The surface this antibody Fv covers is made of a helix, neighbouring strands and their connecting loops, and it mixes small hydrophobic side chains with polar and charged ones. It belongs to a recombinase family protein from Erythrobacteraceae, of which the sequence here may be a single domain. Every structure and outcome described is computed, and none comes from a binding measurement.

Target: MTKAFEYVRCSSNSQSTAASIATQNDAIARAAASCGVHLQRVFADIGPTGSSQSELEHLVKAAESGGVSAIVVANKTRLSRSIAELRRLEERFSAAGIEIIDAEG

Starting Fv: VH: QVQLVESGPALVKPTQTLTLTCSFSGFLLAGLLIGISWIRQPPGKALEWLALIGYKEPDKYSSSLKTRLTISKDTSKSQVVLTMTNMDPVDTATYYCARGLFIYSLGIDAFDLWGRGTLVTVSS VL: QPVLTQPPSASGTPGQRVTISCSGSSSIIGSYYISWYQQVPGTAPKLLIYGNNLRFSGVPDRFSGSKSATSASLAISGLQSEDEADYYCAAWGGSLGDVAVFGGGTKLTVL

Structure prediction before any mutation:
Amino acid sequence: MTKAFEYVRCSSNSQSTAASIATQNDAIARAAASCGVHLQRVFADIGPTGSSQSELEHLVKAAESGGVSAIVVANKTRLSRSIAELRRLEERFSAAGIEIIDAEG
Amino acid sequence: QVQLVESGPALVKPTQTLTLTCSFSGFLLAGLLIGISWIRQPPGKALEWLALIGYKEPDKYSSSLKTRLTISKDTSKSQVVLTMTNMDPVDTATYYCARGLFIYSLGIDAFDLWGRGTLVTVSS
Amino acid sequence: QPVLTQPPSASGTPGQRVTISCSGSSSIIGSYYISWYQQVPGTAPKLLIYGNNLRFSGVPDRFSGSKSATSASLAISGLQSEDEADYYCAAWGGSLGDVAVFGGGTKLTVL
């Protein structure tokens, strides 16, 4: 229960990317401290949701292999803006015993 | 609001040990993308990186100064401390603490937030 | 001696374009991302450019960065008097230093 992965994503590589990632990391760090979870690894993507999110796929596979019980994100839209895709991802994590911690939600 | 504040200013004598504290607020030194560095600048000269401390990564030190430097943190107080031994007049400089955001795979390797700096004078 | 070399000074007139170079060994410039910092005298440095060519939040679009195999450049178009400052390039994770190596700095004077 105490180990988690961090995921951050910015939809484009632009002048706001570093600031956006720093803000997401701070929200994630606060949530991790509040929930008593220990961040083990960060996965980071640039690009719109629905495009290639190779680091998200690496995260999902690594989490399914065990060793973590949570994923921490600034908010769930960082995983997907598609309601259908987010539901499928939530079901996949739930099946593996992995909680999604939404730092803003 | 996000900020970093260095202790000081300081006056030390040659051979003494310098201790500087960076107090930060508005963010946590946690998560795997952020570190706090010390960087110094002698009067009229270039910036020189000294040390880095992060969440879980090993501390890092300038290869030329590593035998004189120790960096540590107290996360409950939101502080990072630099200790530098055997001070010499050539170490007179403004010392900055700075937040680094480090994601090599995304090209985000930069110091995005700096303290205002603190003057350290080493004189006999 | 793995260093990033910058011209010690540069100058331009208002409205013109000025380029500041940052050169080093191919093992440093070719292998690492470059960032650029502005330092107005008496103040702390501020991040301008990261990732070779990405402007940090709030930086005017007249600042731009680029990189080739052995050098990086900061360009300032539409030069303004407030651009008078010192400018530093930096590389992350040099082969001998682990986190950052700064260039020697360039003093830009606006004539």
């Amino acid at each position: 229960m105490t180990k988690a992965f961090e995921y951050v994503r910015c939809s484009s590589n632009s002048q706001s990317t570093a600031a956006s990632i720093a803000t997401q990391n701070d929200a994630i760090a606060r949530a991790a401290a509040s929930c008593g979870v220990h961040l083990q690894r960060v996965f980071a993507d640039i690009g719109p949701t629905g495009s290639s999110q190779s680091e998200l796929e690496h995260l999902v596979k690594a989490a399914e292999s065990g060793g973590v019980s949570a994923i921490v994100v600034a908010n769930k839209t960082r995983l997907s803006r598609s309601i259908a895709e987010l539901r499928r991802l939530e079901e996949r994590f739930s099946a593996a015993g992995i909680e999604i911690i939404d730092a803003e939600g | 609001q996000v900020q970093l504040v260095e202790s000081g200013p300081a006056l030390v004598k040659p051979t003494q040990t310098l201790t500087l504290t960076c107090s930060f607020s508005g963010f946590l030194l946690a998560g795997l993308l952020i570190g706090i560095s010390w960087i110094r600048q002698p009067p009229g000269k270039a910036l020189e990186w000294l040390a880095l401390i992060g969440y879980k990564e090993p501390d890092k030190y300038s290869s030329s100064l590593k035998t004189r430097l120790t960096i540590s943190k107290d996360t409950s107080k939101s502080q990072v401390v630099l200790t530098m031994t055997n001070m010499d007049p050539v170490d007179t400089a403004t010392y900055y603490c700075a937040r680094g955001l480090f994601i090599y795979s995304l090209g985000i390797d930069a110091f995005d937030l700096w303290g205002r700096g603190t003057l350290v004078t080493v004189s006999s | 001696q793995p260093v990033l070399t910058q011209p010690p000074s540069a100058s331009g007139t208002p409205g013109q374009r000025v380029t500041i170079s940052c050169s080093g060994s191919s093992s440093i410039i070719g292998s690492y991302y470059i960032s650029w910092y502005q330092q107005v005298p008496g103040t702390a440095p501020k991040l301008l450019i990261y990732g070779n060519n990405l402007r940090f939040s709030g930086v005017p679009d007249r600042f731009s960065g680029s990189k080739s195999a052995t050098s990086a450049s900061l360009a300032i178009s539409g030069l303004q008097s407030e651009d008078e400052a010192d400018y530093y390039c930096a590389a992350w994770g040099g082969s001998l230093g682990d986190v950052a190596v700064f260039g020697g700095g360039t003093k830009l004077t606006v004539l």

HC and LC mark the antibody's heavy and light chains, numbered sequentially along each chain. In the starting model, CDR-H1 reaches across the target's helix and strands, CDR-H3 lies against target Ala18, Ile21, Ala22 and Ile46, and the LC meets the region from target Asn13 to Ala18. Each candidate is built on and compared with the reference, the best design so far.

With HC Leu106→Asp in CDR-H3, predicted binding is greatly improved. The leucine rests against target Ala44 and Ile46, whereas the aspartate makes no lasting contact. Elsewhere, HC Leu33 gains target Ile21, HC Tyr55 gains target Leu39, and HC Ile103 replaces HC Ile108 against target Ala18. The benefit seems indirect: a residue that prefers water may let the loops settle differently. This candidate becomes the reference.

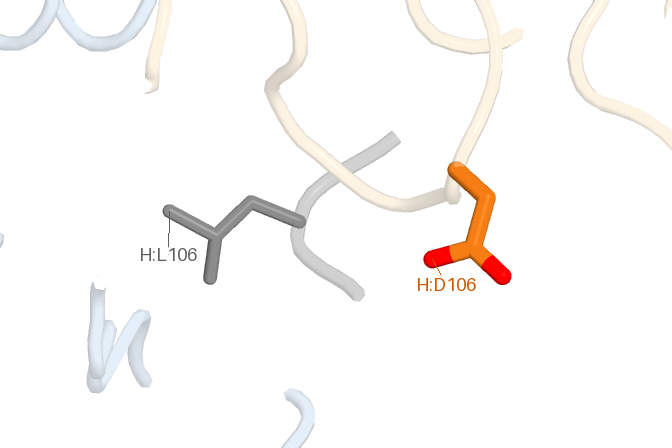
HC Leu106→Asp, with the old binder laid onto the new pose and no target residue near enough to draw; close-ups show the old side chain gray, the new one orange and target residues blue. In every panel, a dashed line is a polar contact in that particular model; some don't hold up in repeat predictions, and the text doesn't count them.

HC Ala30→Gln, in CDR-H1, also ranks higher. The alanine's backbone hydrogen bond to target Asn25 gives way to glancing contact between the glutamine and target Ala29 and Leu39. LC Arg55 gains a hydrogen bond to target Gln15, while HC Tyr55 loses its packing with target Leu39. The glutamine's own contacts do little to explain the gain, but it is carried forward.

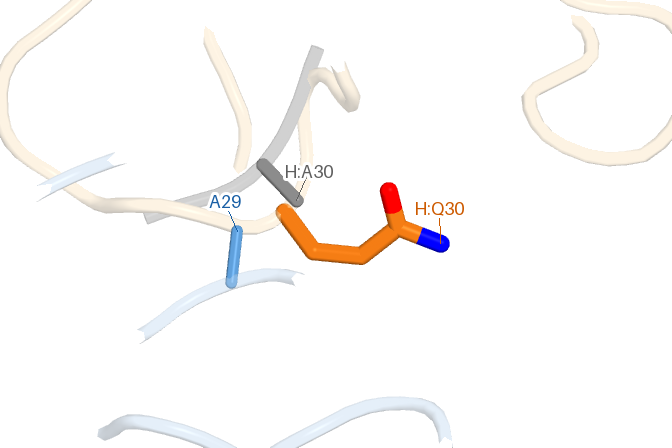
HC Ala30→Gln beside target Ala29.

Predicted binding is reduced by HC Ile34→Val in CDR-H1. Both residues only graze target Asn25, so the contacts offer no explanation. Valine is one carbon smaller and may support the loop less well. Isoleucine stays.

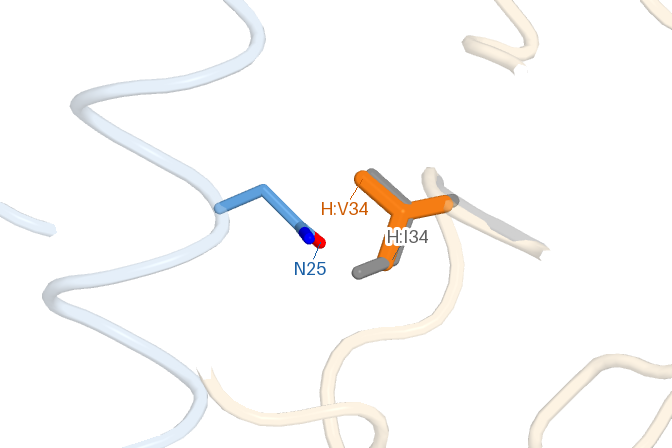
HC Ile34→Val near target Asn25.

The candidate with HC Leu28→Pro, in the same loop, ranks far lower. Leucine lies against target Ala29 and Arg30 and forms a backbone hydrogen bond to target Asp26. Proline touches all these residues but loses the bond. HC Tyr55 also trades a hydrogen bond to target His38 for packing with Leu39, and HC Leu101 gains contact with target Ala22. Proline lacks an amide hydrogen and restricts the backbone, so it may force an unsuitable shape on CDR-H1.

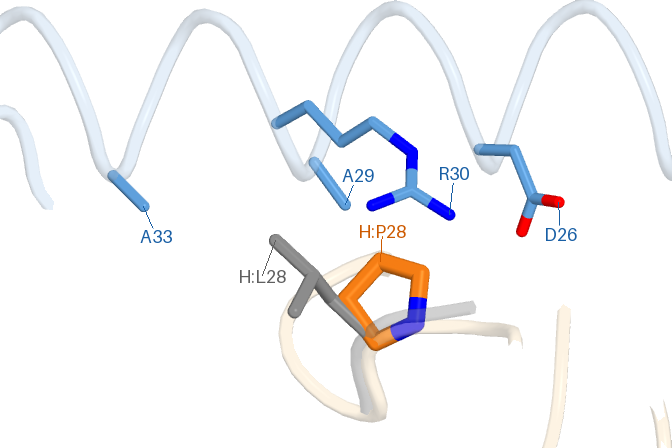
HC Leu28→Pro with target Asp26, Ala29, Arg30 and Ala33.

HC Lys56→Ile/Asp112→Glu changes CDR-H2 and CDR-H3 together, and predicted binding is improved. Isoleucine sits against target Gln40 as lysine did, without bringing a charge to that contact. Glutamate just reaches target Ala22, where the shorter aspartate had no stable partner. HC Arg99 now forms a salt bridge with target Asp26 and HC Leu101 meets target Ala22, while HC Leu28 gives up its backbone bond to Asp26. The salt bridge is a plausible source of the gain, though neither substitution can be credited alone. Both enter the reference.

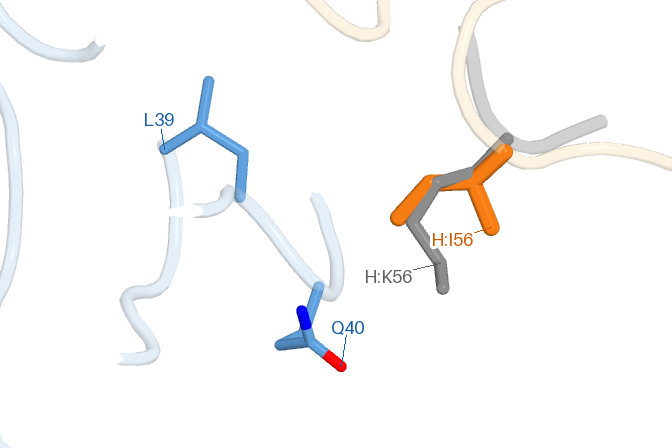
HC Lys56→Ile beside target Leu39 and Gln40.

HC Gly31→Asp in CDR-H1 sharply reduces predicted binding. The glycine lies close to target Glu6, Asn25, Ala29 and Leu39, touching them only lightly. With aspartate, the complex can no longer be modelled with confidence. A likely cause is a side chain added where there is little room, perhaps made worse by repulsion from Glu6.

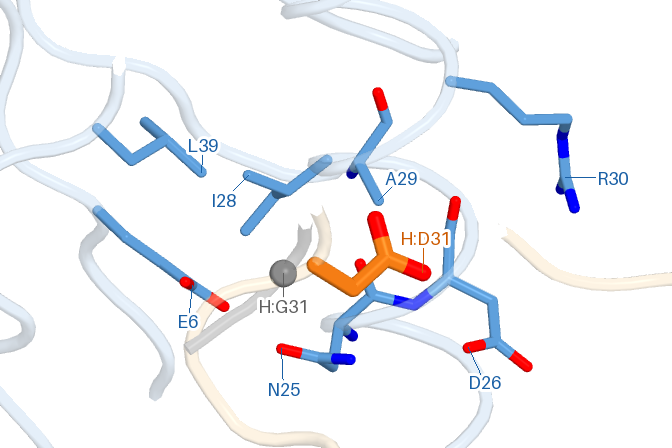
HC Gly31→Asp laid onto the earlier pose, among target residues including Glu6, Asn25, Asp26 and Ala29.

HC Gly31→Asn ranks far lower too, and no dependable arrangement replaces the glycine's close approach. Asparagine is about the size of aspartate but neutral, so charge alone cannot account for the losses. Crowding, or a backbone shape that favors glycine, would fit both.

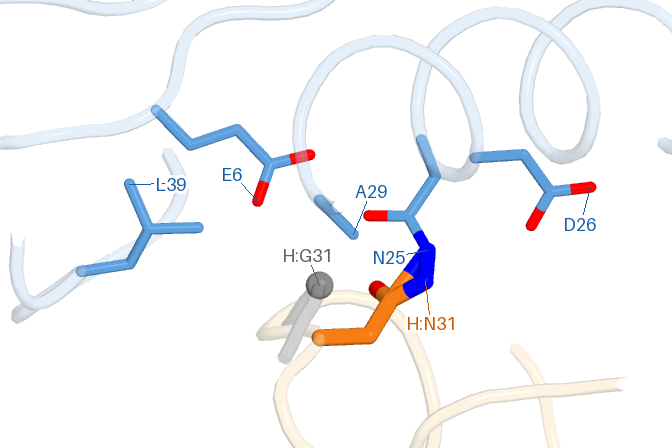
HC Gly31→Asn with target Glu6, Asn25, Asp26, Ala29 and Leu39.

For HC Leu101→Ser in CDR-H3, predicted binding is much reduced. Leucine covers target Ala18 and Ala22, whose methyl groups form a flat, nonpolar patch one helical turn long. The serine candidate's placement is uncertain, and a short polar side chain probably leaves that patch uncovered.

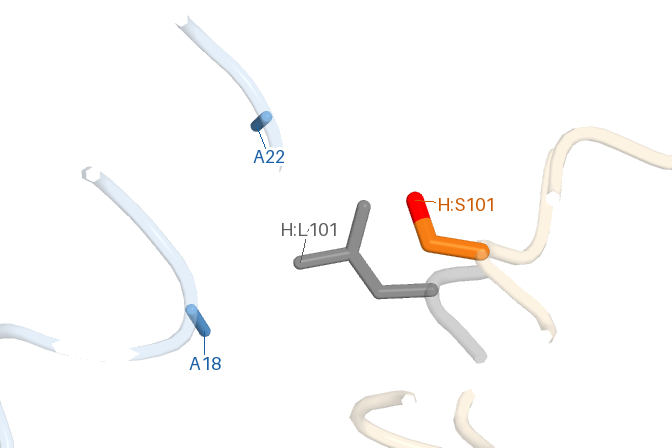
HC Leu101→Ser facing target Ala18 and Ala22.

The CDR-H1 pair HC Leu28→Val/Leu33→Tyr ranks far below the reference. HC Leu28 normally lies against target Ala29 and Arg30. HC Leu33 nestles among target Val8, Ile21, Asn25 and Val42, and its backbone hydrogen-bonds to Asn25. The candidate has no reliable pose. Tyrosine may be too bulky for that hollow between helix and strands, or valine too short for its site, and the pair cannot tell these apart.

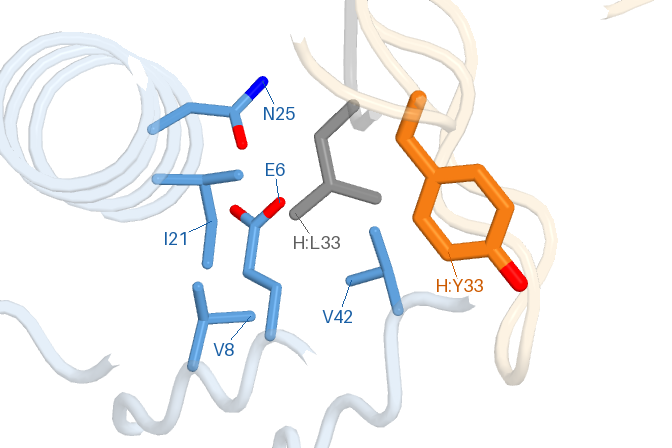
HC Leu33→Tyr among target Glu6, Val8, Ile21, Asn25 and Val42.

Predicted binding is strongly reduced with HC Leu33→Ser/LC Leu54→Ser. These remove the CDR-H1 leucine from the same hollow and a CDR-L2 leucine from against target Ser14 and Gln15, and the model no longer settles on a trustworthy complex. Serine would fill little of either space. Together with the tyrosine candidate, this suggests a medium aliphatic residue at HC 33, although neither isolates that position.

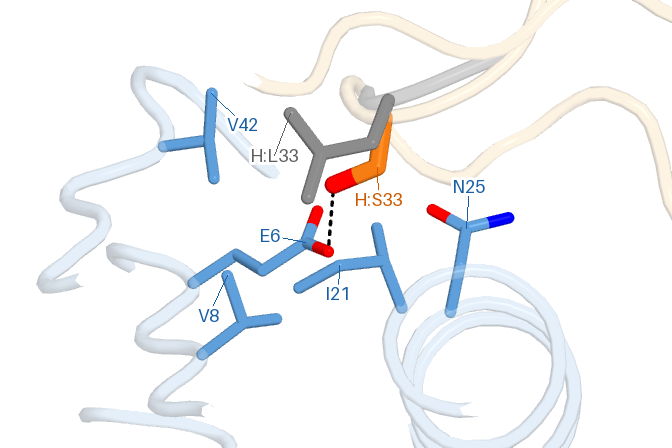
HC Leu33→Ser with target Glu6, Val8, Ile21, Asn25 and Val42.

HC Arg99→Leu, at the base of CDR-H3, ranks much lower. Arginine supplies the salt bridge to target Asp26, and with leucine the docking becomes uncertain. A hydrocarbon side chain can neither balance a carboxylate's charge nor hydrogen-bond to it, which may explain the loss.

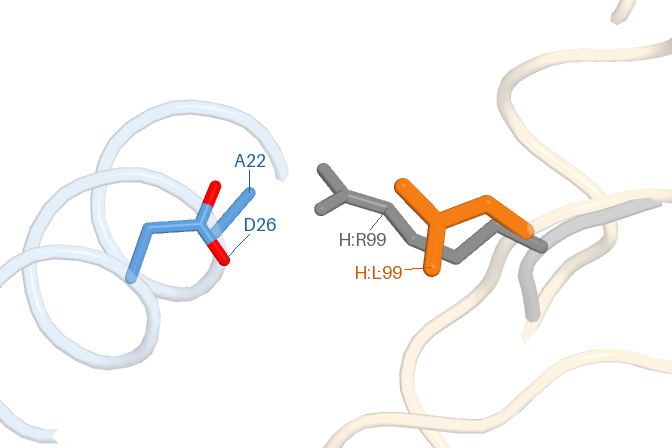
HC Arg99→Leu laid onto the earlier pose, near target Ala22 and Asp26.

Combining HC Ile34→Arg/Tyr55→Phe greatly reduces predicted binding. The CDR-H1 isoleucine only brushes target Asn25, while the CDR-H2 tyrosine hydrogen-bonds to target His38. No credible pose emerges for the candidate. Phenylalanine lacks tyrosine's hydroxyl, and arginine puts a long charged group at a position sensitive even to valine, so either could be responsible.

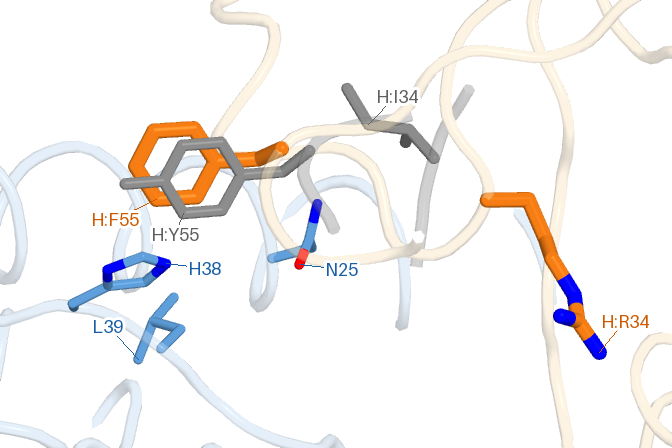
HC Ile34→Arg/Tyr55→Phe with target Asn25, His38 and Leu39.

With HC Gly31→Leu, the candidate ranks far lower. The glycine's light contacts around target Asn25 and Ala29 again give way to an unresolved interface. A nonpolar side chain does no better than the polar ones, which points to space or backbone geometry as the constraint.

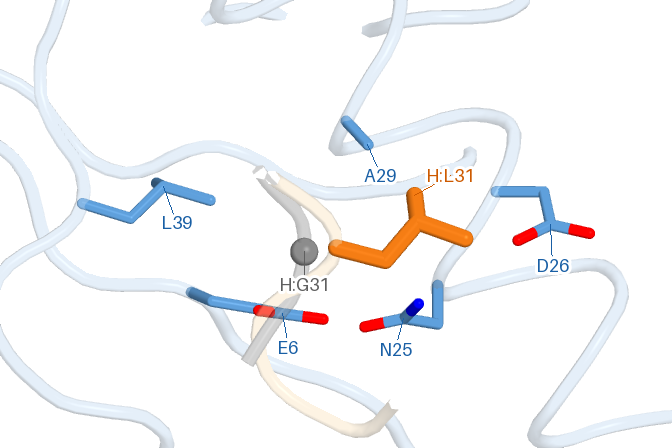
HC Gly31→Leu laid onto the earlier pose, with target Glu6, Asn25, Asp26, Ala29 and Leu39.

HC Leu101→Ile/Tyr104→Pro, both in CDR-H3, leaves predicted binding much reduced. Isoleucine keeps target Ala22 but loses Ala18. Tyrosine hydrogen-bonds to target Asn13 and lies against both Asn13 and Ile46, whereas proline holds no consistent contact. HC Ile103 shifts from target Ala18 to Ile21, and HC Ile108 moves onto Ala18. This reshuffling apparently fails to make up for the lost contacts, though each substitution's share is unknown.

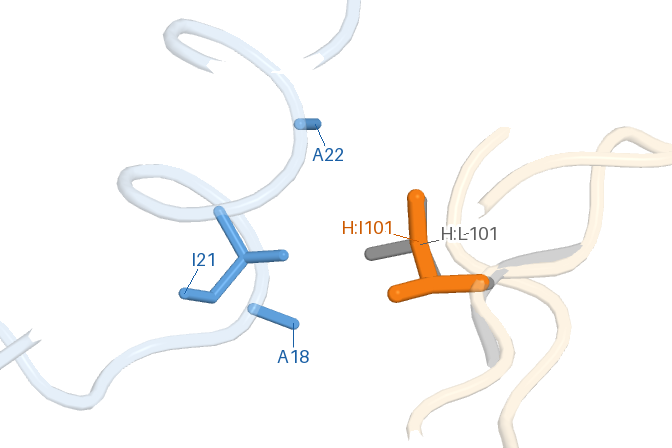
HC Leu101→Ile beside target Ala18, Ile21 and Ala22.

After HC Leu28→Tyr, predicted binding is essentially unchanged. Tyrosine keeps the leucine's contacts with target Ala29 and Arg30 and extends along the helix to Ala33. The site seems open enough for a ring, but the added contact brings no clear advantage, and the reference keeps leucine.

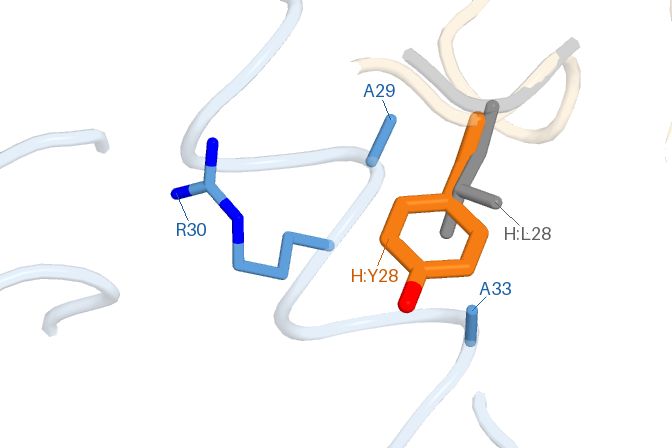
HC Leu28→Tyr along target Ala29, Arg30 and Ala33.

The candidate carrying HC Leu32→Arg/LC Phe56→Tyr ranks far lower. The CDR-H1 leucine lies against target Leu39, Arg41 and Val42, with backbone hydrogen bonds to target Glu6 and Asn25, and the CDR-L2 phenylalanine covers target Ala18. The new contacts cannot be read because the pose is unreliable. Arginine would bring a charge into a largely nonpolar contact near target Arg41, which looks like the harsher change, but the tyrosine's hydroxyl may also contribute.

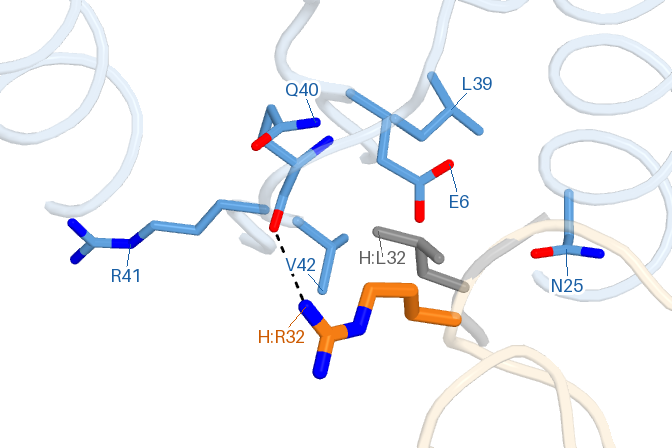
HC Leu32→Arg with target Glu6, Asn25, Leu39, Gln40, Arg41 and Val42.

HC Gly31→Arg reduces predicted binding severely. Although arginine could in principle pair with target Glu6, which the glycine skims, no convincing complex forms in the model. Acidic, neutral polar, hydrophobic and basic replacements all rank far lower here, consistent with a site that leaves no room for them.

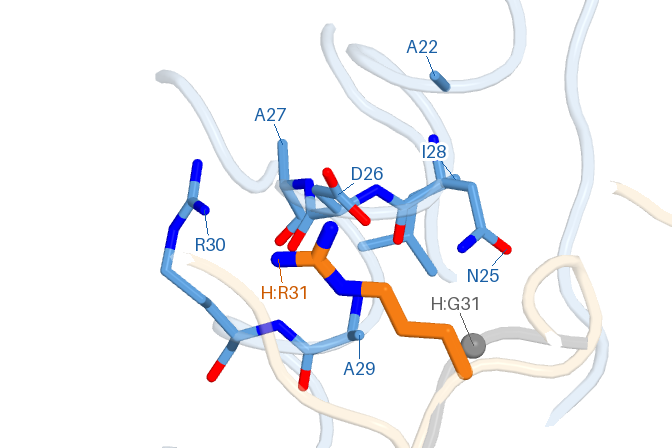
HC Gly31→Arg laid onto the earlier pose, against target residues including Asn25, Asp26, Ala29 and Arg30.

HC Arg99→Lys ranks far below the reference as well. Lysine preserves the positive charge that pairs with target Asp26, yet its pose is as doubtful as leucine's. Charge alone therefore seems insufficient. Arginine's longer reach and flat guanidinium group, able to donate several hydrogen bonds, may be what this site needs.

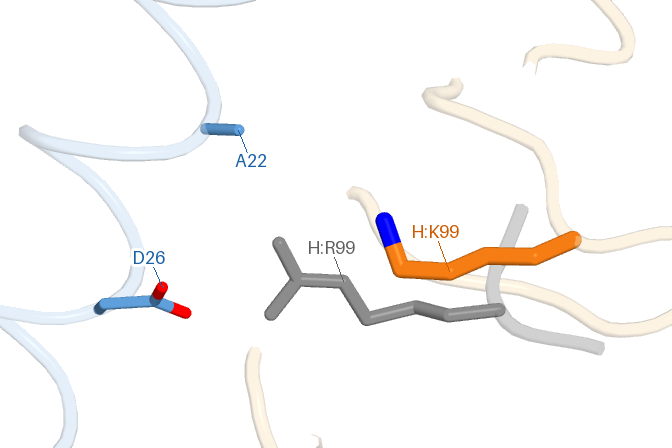
HC Arg99→Lys near target Ala22 and Asp26.

The best design overall carries HC Ala30→Gln/Lys56→Ile/Leu106→Asp/Asp112→Glu with the original LC. It ranks far higher than the starting Fv, and its interface is predicted with confidence.

Final Fv: VH: QVQLVESGPALVKPTQTLTLTCSFSGFLLQGLLIGISWIRQPPGKALEWLALIGYIEPDKYSSSLKTRLTISKDTSKSQVVLTMTNMDPVDTATYYCARGLFIYSDGIDAFELWGRGTLVTVSS VL: QPVLTQPPSASGTPGQRVTISCSGSSSIIGSYYISWYQQVPGTAPKLLIYGNNLRFSGVPDRFSGSKSATSASLAISGLQSEDEADYYCAAWGGSLGDVAVFGGGTKLTVL

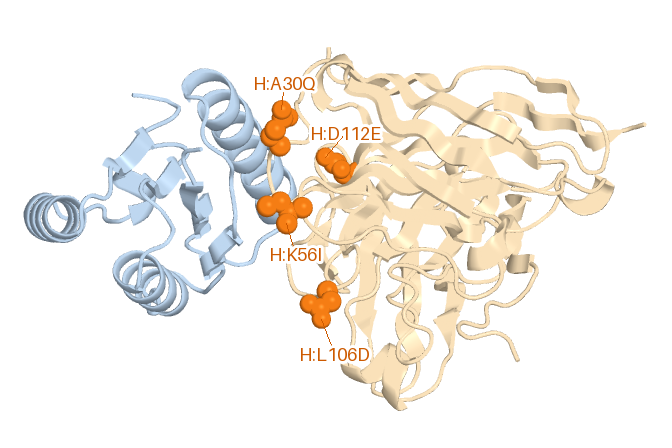
The whole final complex, with the target pale blue, the binder pale orange and side chains that differ from the start as orange spheres.

Against this target, the predictions favor a close-fitting CDR-H1 with aliphatic side chains. HC Leu32 covers target Leu39, Arg41 and Val42, and HC Leu33 fills the hollow by target Val8 and Ile21, while their backbone bonds to target Asn25. Glycine is preferred at HC 31 and isoleucine at HC 34. HC 28 accepts leucine or tyrosine over target Ala29 and Arg30, but not proline.

In CDR-H3, they favor arginine at HC 99 opposite target Asp26, leucine at HC 101 over target Ala18 and Ala22, and aspartate over leucine at HC 106, even without a direct contact. HC Ile103, LC Tyr50 and LC Phe56 add cover for target Ala18. The polar margins are met by HC Tyr55 at target His38, HC Ile56 at Gln40, HC Tyr104 at Asn13, and LC Tyr50, Leu54 and Arg55 around Ser14 and Gln15, though none of these is tested alone.

The predictions argue against added bulk at HC 31, replacing HC Arg99 even with lysine, and a small polar residue at HC 101. Less certainly, since the evidence comes from paired substitutions, they also disfavor charged, polar or oversized replacements for HC Leu32 and Leu33.